# Mutating a minibinder against an Aureimonas phosphatase-domain protein

The target was a tyrosine-specific protein phosphatase domain-containing protein from Aureimonas.

Target sequence: MRLAMHLKRLAYAAPLLAGLGFLGVQQWTGNIHTVIEHRLYRSGTLGPTEFESLLQKEGIRTVINLRGPHVGTPWYDEERAVAERRGAHLVDLSWSAGRALNDDMVAAFYKAVENAEGPILIHCMSGSDRTGLAVALYMAKFAGAGELAAEEQLSIRYGHFAVPFLSRAYAMNETFERLEPSLGFYGS

Starting binder: QISSSQFFSNFIPLIRQYERMDNPDDDDDDDDDDDDGEGGRKKRAIHFFINALSLVKQLEQLDL

Predicted structure:
Amino acid sequence: MRLAMHLKRLAYAAPLLAGLGFLGVQQWTGNIHTVIEHRLYRSGTLGPTEFESLLQKEGIRTVINLRGPHVGTPWYDEERAVAERRGAHLVDLSWSAGRALNDDMVAAFYKAVENAEGPILIHCMSGSDRTGLAVALYMAKFAGAGELAAEEQLSIRYGHFAVPFLSRAYAMNETFERLEPSLGFYGS
Amino acid sequence: QISSSQFFSNFIPLIRQYERMDNPDDDDDDDDDDDDGEGGRKKRAIHFFINALSLVKQLEQLDL
Repeated sequence: MRLAMHLKRLAYAAPLLAGLGFLGVQQWTGNIHTVIEHRLYRSGTLGPTEFESLLQKEGIRTVINLRGPHVGTPWYDEERAVAERRGAHLVDLSWSAGRALNDDMVAAFYKAVENAEGPILIHCMSGSDRTGLAVALYMAKFAGAGELAAEEQLSIRYGHFAVPFLSRAYAMNETFERLEPSLGFYGS
Repeated sequence: QISSSQFFSNFIPLIRQYERMDNPDDDDDDDDDDDDGEGGRKKRAIHFFINALSLVKQLEQLDL
């Protein structure tokens, strides 16, 4: 009985620890992922050394910042300085993870992508919610991905929780669902 | 020993802590620190690890 109780608790503890550990490591490392090799990368907000290393390593020519401009804050001033130093174009869009996008915000994002020189890095604060929506839209609109492949970008793999009453960031999922007909996805 | 209800009452705040890492400045009503960069991110990740380990340790006390 004592051994069986330990085995039962271990069977619950190991997956929980692995899942929570994975989420913590993503925040520790900046949630950096290759979405489409040589074309599209995603992350949270990086420090200047991490950011410059990523721009240089992947040859990133365009950075889409979904947090909007924050002139006078260390993270933004450093990001702008690094982008200028590396010859990357910085595009600032102001999204909220807790509010669905309106059509003007979506159009501005599509225009930013259409005008971008690749490769592109898209980021927000943690790289989970706003970045997940932006990358999902990129995949669906510009990369020819199917609905499921696009929606995977809004998943726990990237730290996005798609549970309406648990997660304020479900507004990102609601935005994608609203846009599905315009992306050619019917019946979802 | 703790109940399943007590365990989940500790689980939900941990998930909300994680989500706030991506949405803490939604309306930017307070700029009292510079922790939005790498140092702040890693500090918040450490606090998340500590709270996550505490939650997992509580499984030893879970009344099944």

All structures and outcomes came from computational predictions, and none was measured.

## Variant 1

With Asp22Glu, Asp25Ile, Lys42Arg and Leu53Ala, the binder was expected to bind more weakly than the starting design, the first incumbent. Its Asp22 had hydrogen-bonded to the backbone of target Met125, Ser126 and Asp129 and formed a salt bridge with Arg130. The longer glutamate lost these links, suggesting a site sensitive to reach. Binder Arg42 gained a salt bridge to target Glu50, apparently too little to compensate.

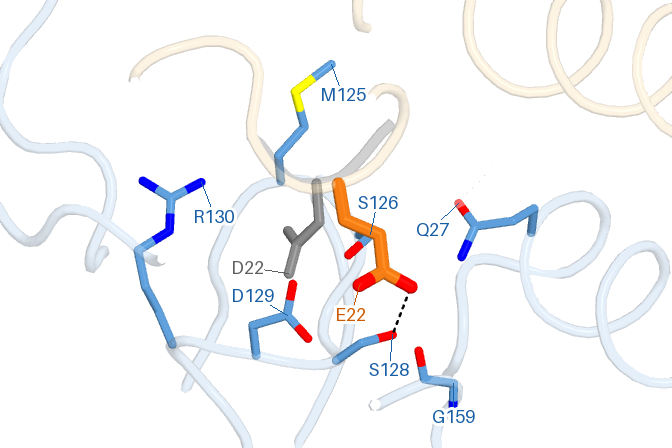
Asp22Glu, old side chain gray and new orange, with target residues including Ser126, Asp129 and Arg130 in blue. In every panel, a dashed line is a polar contact in that particular model; the text follows the consensus of the predictions, so the two can differ.

## Variant 2

Taken together, Asp22Glu, Asp26Asn, Leu55Met and Leu62Met appeared to disfavor predicted binding. Glutamate again traded the aspartate's network for a hydrogen bond to target Ser128. Neutral Asn26 also gave up the binder's salt bridges to target Arg99 and Arg168, so either loss could have contributed.

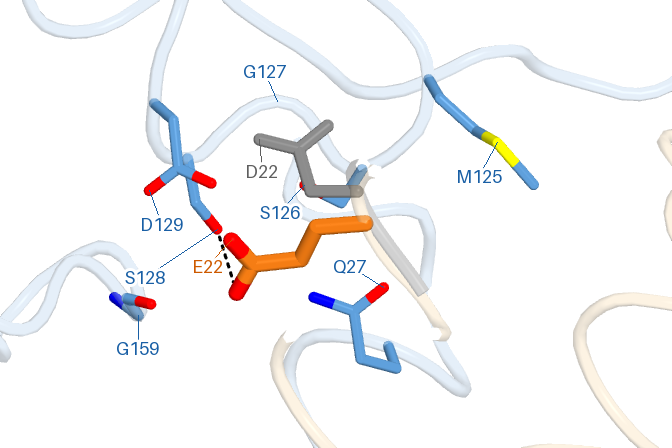
Asp22Glu beside target Met125, Ser126, Ser128 and Asp129.

## Variant 3

Relative to the incumbent, Glu19Ser, Asn23Met, Arg41Thr and Leu64Ser made a far poorer predicted binder, with no reliable binding geometry. Binder Arg41, in the second helix, had hydrogen-bonded to the backbone of target Gln27, Trp28 and Thr45 and paired with Glu50. Threonine lacks that reach and charge, though shortening binder Glu19, which had bonded to target Ser167, may also have mattered.

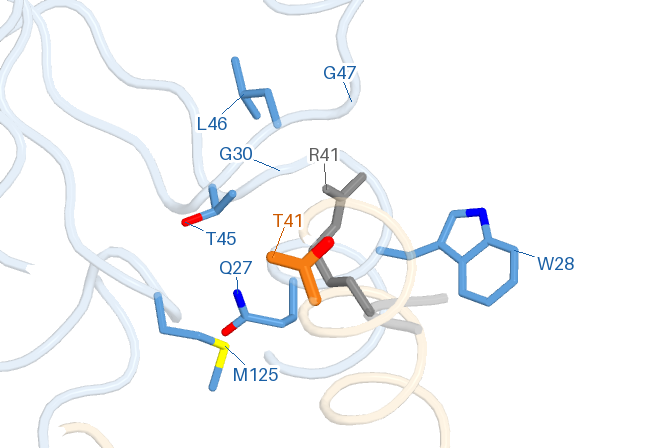
Arg41Thr near target Gln27, Trp28 and Thr45.

## Variant 4

The Pro24Asp, Asp34Lys variant seemed, in the model, to bind more strongly than the incumbent, and both mutations were carried forward. In the binder's loop, Pro24 had rested against target Met125, whereas aspartate formed salt bridges with target Arg67 and Arg130. Binder position 34 made no lasting contact either way, so the new charge pairing was the likelier cause.

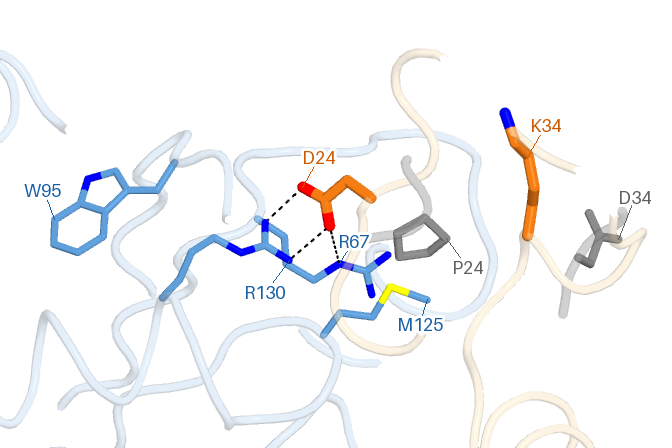
Pro24Asp and Asp34Lys, with the old binder laid onto the new pose, and target Arg67, Met125 and Arg130.

## Variant 5

The Tyr18Trp, Phe49Gln variant was expected to bind more weakly than the incumbent. Tryptophan kept the tyrosine's packing in the first helix but exchanged hydrogen bonds to target Leu23 and Gln27 for one to Gly159. Binder Phe49 had covered target Gly21, Gly24 and Val25, and glutamine covered less. Glycines leave a helix surface exposed, which plausibly suits a broad ring.

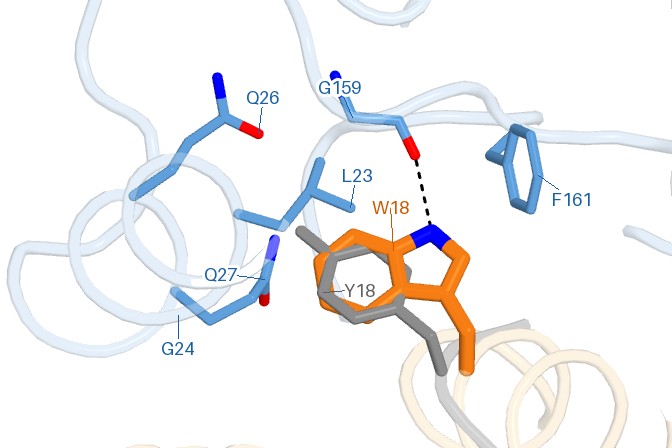
Tyr18Trp among target Leu23, Gln27, Gly159 and Phe161.

## Variant 6

As a set, Tyr18Leu, Asp24Tyr, Arg41Gln and Ala52Phe appeared to disfavor predicted binding strongly. The binder lost the hydrogen bonds of Tyr18, the salt bridges of Asp24 and the network of Arg41. It also shifted, and the wider packing of its Phe52 on target Leu17, Leu20 and Gly21 did not seem to offset those polar losses.

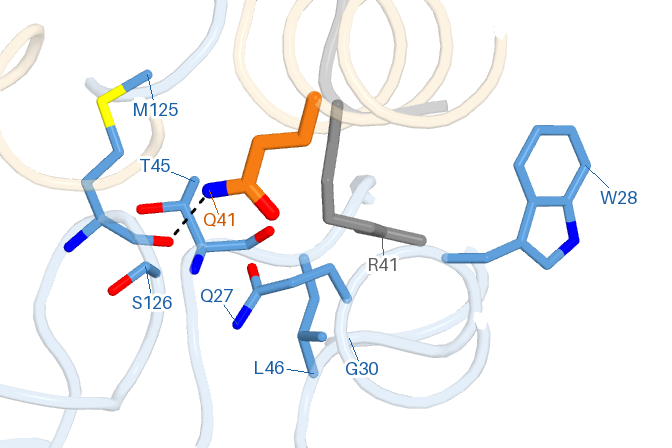
Arg41Gln near target Gln27, Trp28 and Thr45.

## Variant 7

Against the incumbent, Asp24Glu, Glu38Gln, Phe49Val and Leu59Tyr gave a far poorer predicted binder. Binder Glu24 kept the salt bridges, Tyr59 kept its packing partners, and Gln38 replaced a like-charge encounter with target Glu50 by a hydrogen bond. The clearest loss was at binder position 49, where valine only grazed target Gly24. These contacts did not fully explain so large a drop.

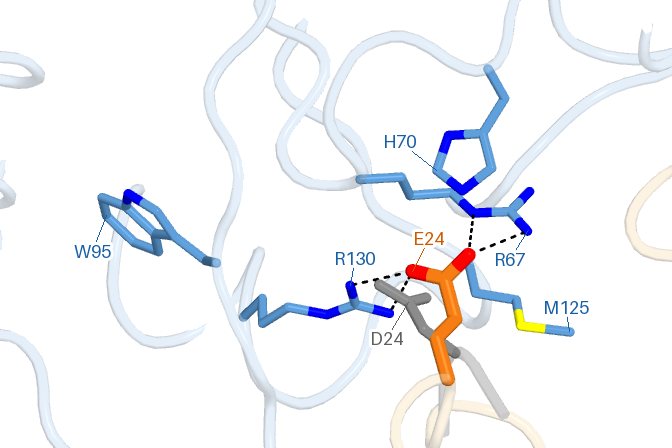
Asp24Glu with target Arg67, Met125 and Arg130.

## Variant 8

The Asp22Trp, Ala45Glu variant seemed to bind far less strongly than the incumbent in the prediction, which found no dependable pose. Tryptophan could not be expected to reproduce the aspartate's polar network. Binder Ala45 had sat against target Gln27 and Trp28, where a larger, charged side chain might also fit badly.

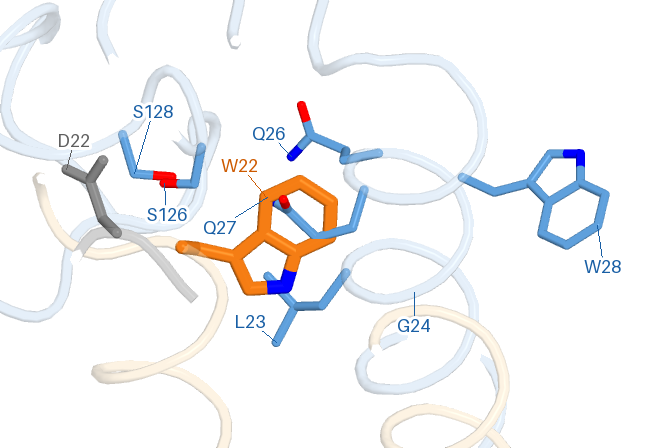
Asp22Trp, with the variant laid onto the earlier pose, and target Gln27, Ser126 and Ser128.

## Variant 9

With Phe7Trp, Arg16Ser, Asn23Ser and Leu55Ala, the binder was expected to bind more weakly than the incumbent. The original residues had only brushed the target, and their replacements made no stable contact. Binder Leu59 also lost its packing on target Tyr12 and Ala13, hinting that peripheral residues helped seat the second helix.

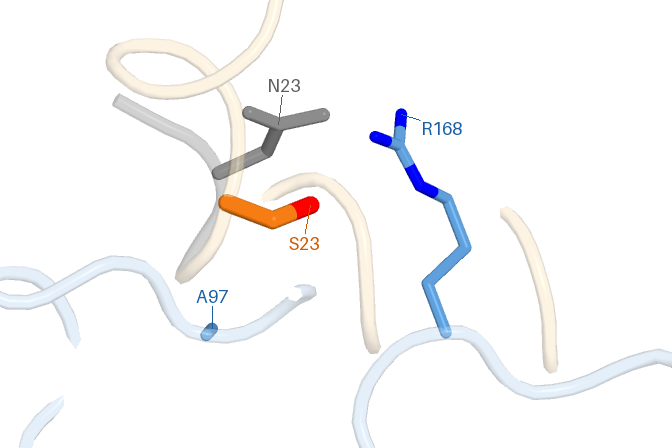
Asn23Ser near target Ala97 and Arg168.

## Variant 10

In combination, Tyr18Arg, Met21Phe, Asp24Ser and Glu38Lys appeared strongly unfavorable for predicted binding, and the binder could not be placed with confidence. The mutations removed both the ring that had lain against target Leu23 and Phe161 and the charge that had paired with target Arg67 and Arg130. Their separate effects remained unknown.

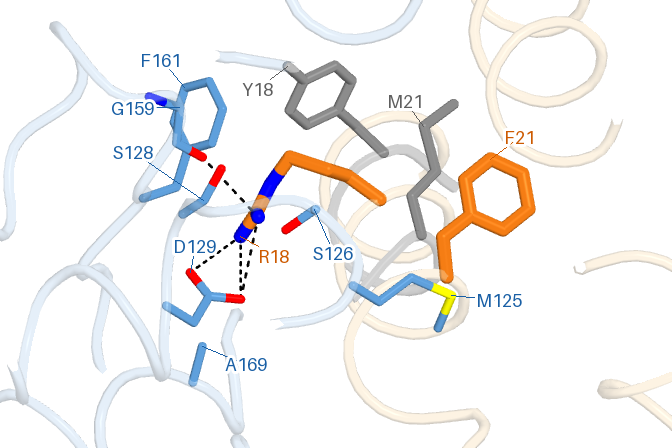
Tyr18Arg and Met21Phe with target Met125, Ser126, Gly159 and Phe161.

## Variant 11

Compared with the incumbent, Asp35Ile and Lys42Ile made a poorer predicted binder. Binder Ile35 gained a contact with target Thr73, and Ile42 leaned on target Trp28 as lysine had. The contacts offered no explanation for the decline.

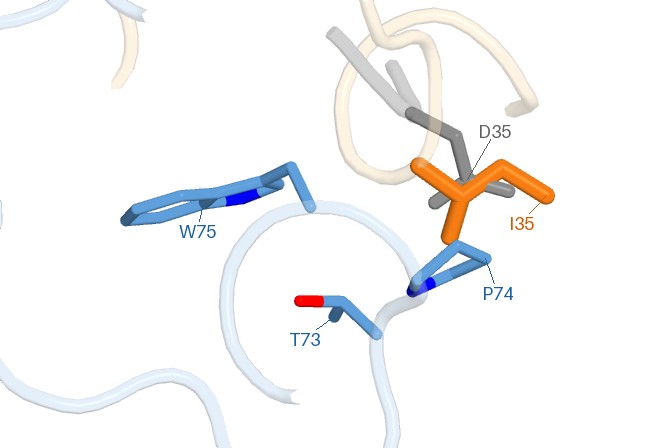
Asp35Ile beside target Thr73, Pro74 and Trp75.

## Variant 12

The Asp26Asn, Arg41Ala, Ala45Arg, Phe48Leu variant seemed, by prediction, to bind far less strongly than the incumbent, with no trustworthy pose. Alanine could not supply the bonds of binder Arg41, and an arginine one helical turn away brought no rescue. Leucine also offered less surface where binder Phe48 had met target Leu20, Leu23 and Gly24.

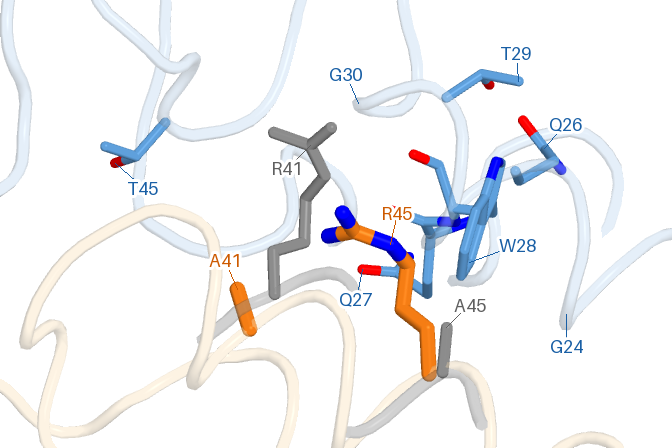
Arg41Ala and Ala45Arg, with the variant laid onto the earlier pose, and target Gln27, Trp28 and Thr45.

## Variant 13

The Ser4Lys, Arg16His, Arg20Ala, Glu60Leu variant was expected to bind more tightly, and it became the incumbent with all its mutations. Binder Glu60 had scarcely reached target Arg9, whereas leucine packed against Arg9 and Ala13 and hydrogen-bonded to Arg9 through its backbone. Arginine's hydrocarbon stem can make a good partner for leucine. Binder His16 also settled against target Leu166, while positions 4 and 20 stayed free. Added packing probably helped, but no mutation was tested alone.

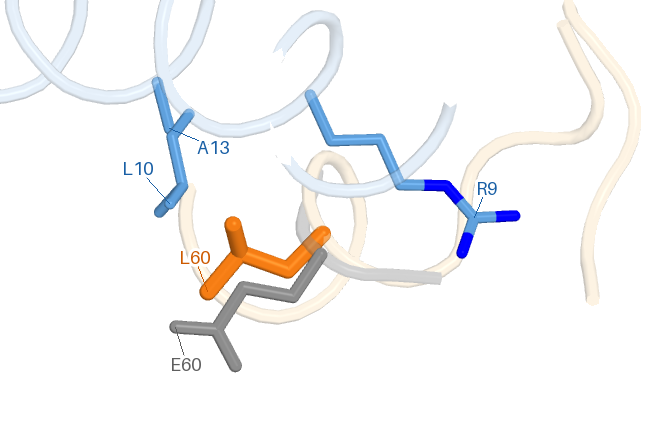
Glu60Leu against target Arg9, Leu10 and Ala13.

## Variant 14

Jointly, Asp22Phe, Asp24Tyr, Arg41Lys and Leu62Asp appeared to disfavor predicted binding strongly, leaving the pose unresolved. Aromatic rings replaced both carboxylates that had engaged target Arg130. Lysine retained the positive charge at binder position 41, but lacked arginine's branched set of hydrogen-bond donors.

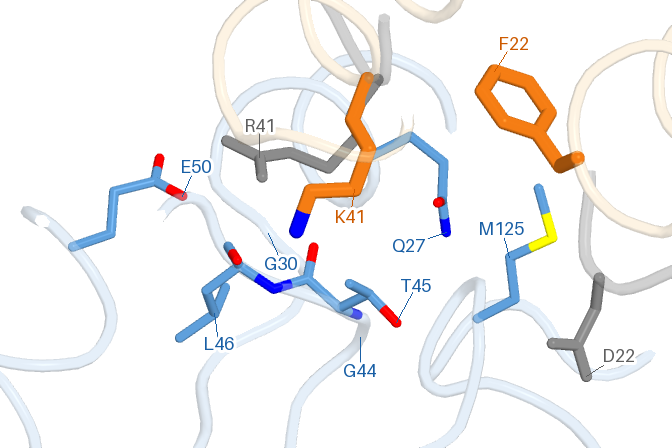
Asp22Phe and Arg41Lys, with the variant laid onto the earlier pose, and target Gln27, Thr45, Glu50 and Met125.

## Variant 15

Relative to the incumbent, Ile15Val and Asp24Asn made a poorer predicted binder. Valine still touched target Phe161, but asparagine lost the salt bridges to target Arg67 and Arg130. Because asparagine is nearly the shape of aspartate, this suggested that charge mattered at binder position 24.

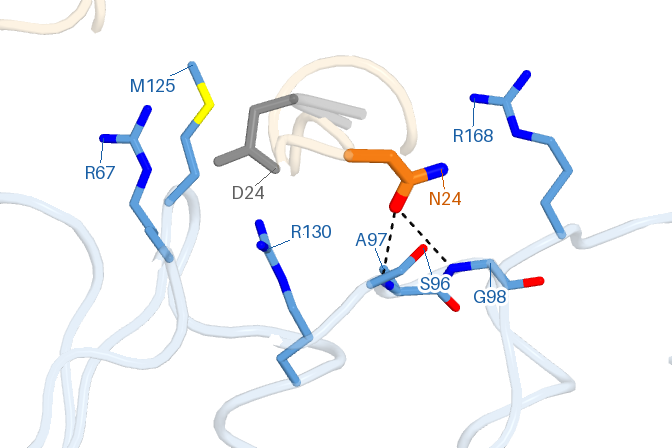
Asp24Asn near target Arg67, Ser96, Ala97 and Arg130.

## Variant 16

The Asp36Lys, Leu55Arg variant seemed, as modelled, to bind less strongly than the incumbent. Reversing the charge at binder position 36 broke a salt bridge to target Arg67, leaving a backbone hydrogen bond. Binder Arg55 abandoned the leucine's packing on target Leu16, consistent with that nonpolar surface preferring a hydrophobic partner.

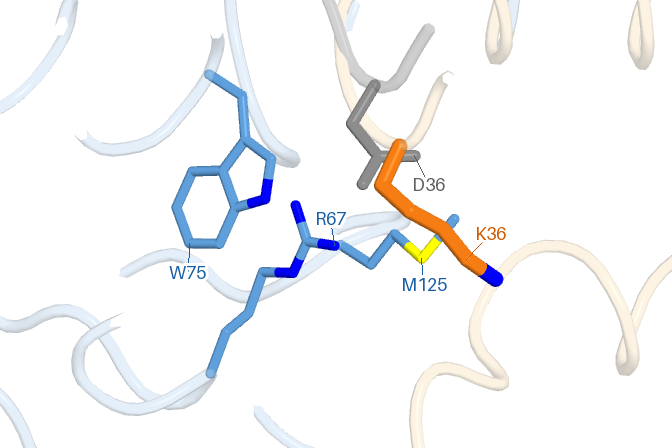
Asp36Lys with target Arg67, Trp75 and Met125.

## Variant 17

With Asp36Tyr and Arg41Asp, the binder was expected to bind far more weakly than the incumbent. Its Tyr36 touched target Thr73 in place of pairing with Arg67, and its Asp41 merely contacted target Met125. A short acid was presumably ill suited to a site lined by backbone carbonyls and target Glu50.

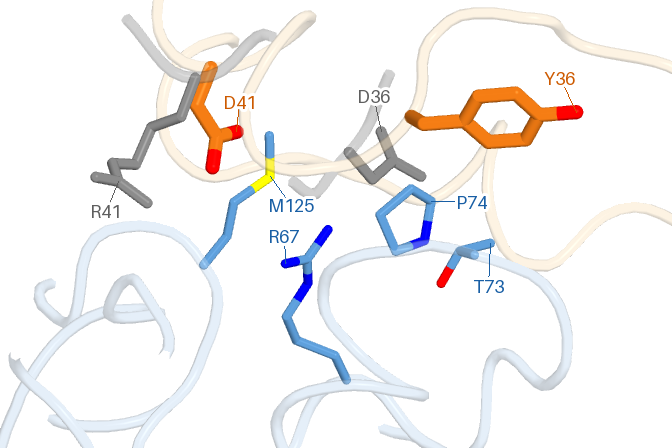
Arg41Asp and Asp36Tyr, with the old binder laid onto the new pose, and target Arg67, Thr73 and Met125.

## The final design

Variant 13 was the best overall, with far stronger predicted binding than the start and a confidently modelled interface. It carried Ser4Lys, Arg16His, Arg20Ala, Pro24Asp, Asp34Lys and Glu60Leu.

Final binder: QISKSQFFSNFIPLIHQYEAMDNDDDDDDDDDDKDDGEGGRKKRAIHFFINALSLVKQLLQLDL

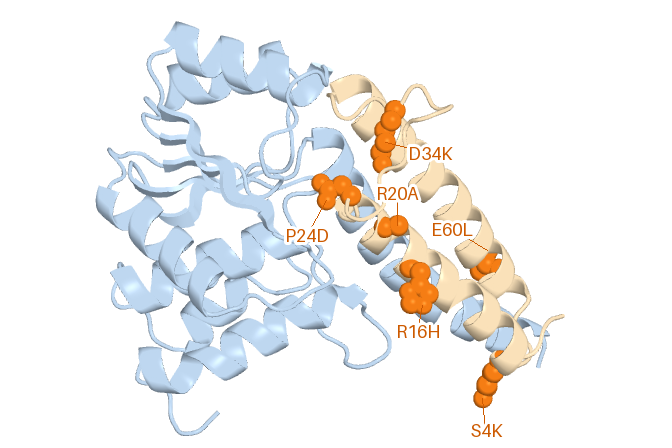
The final complex, target pale blue and binder pale orange, with side chains that differ from the start as orange spheres.

## What the predictions favored

The predictions favored binder aspartates at 22, 24 and 36, facing the target's 125–130 segment and Arg67. They also favored Arg41, reaching target backbone carbonyls and Glu50. Every variant that replaced it fell sharply, although always alongside other mutations.

Around these polar anchors, the preferred binder kept Tyr18 for both packing and hydrogen bonding, and a small Ala45 against target Gln27 and Trp28. Its Phe48, Phe49, Leu55, Leu59 and Leu60 covered the target's largely nonpolar N-terminal helix.

The changes to avoid, as far as grouped mutations could show, were lengthening Asp22, removing the charge at 24 or 36, replacing Arg41 or Tyr18, and putting smaller or polar side chains on the second helix's hydrophobic face.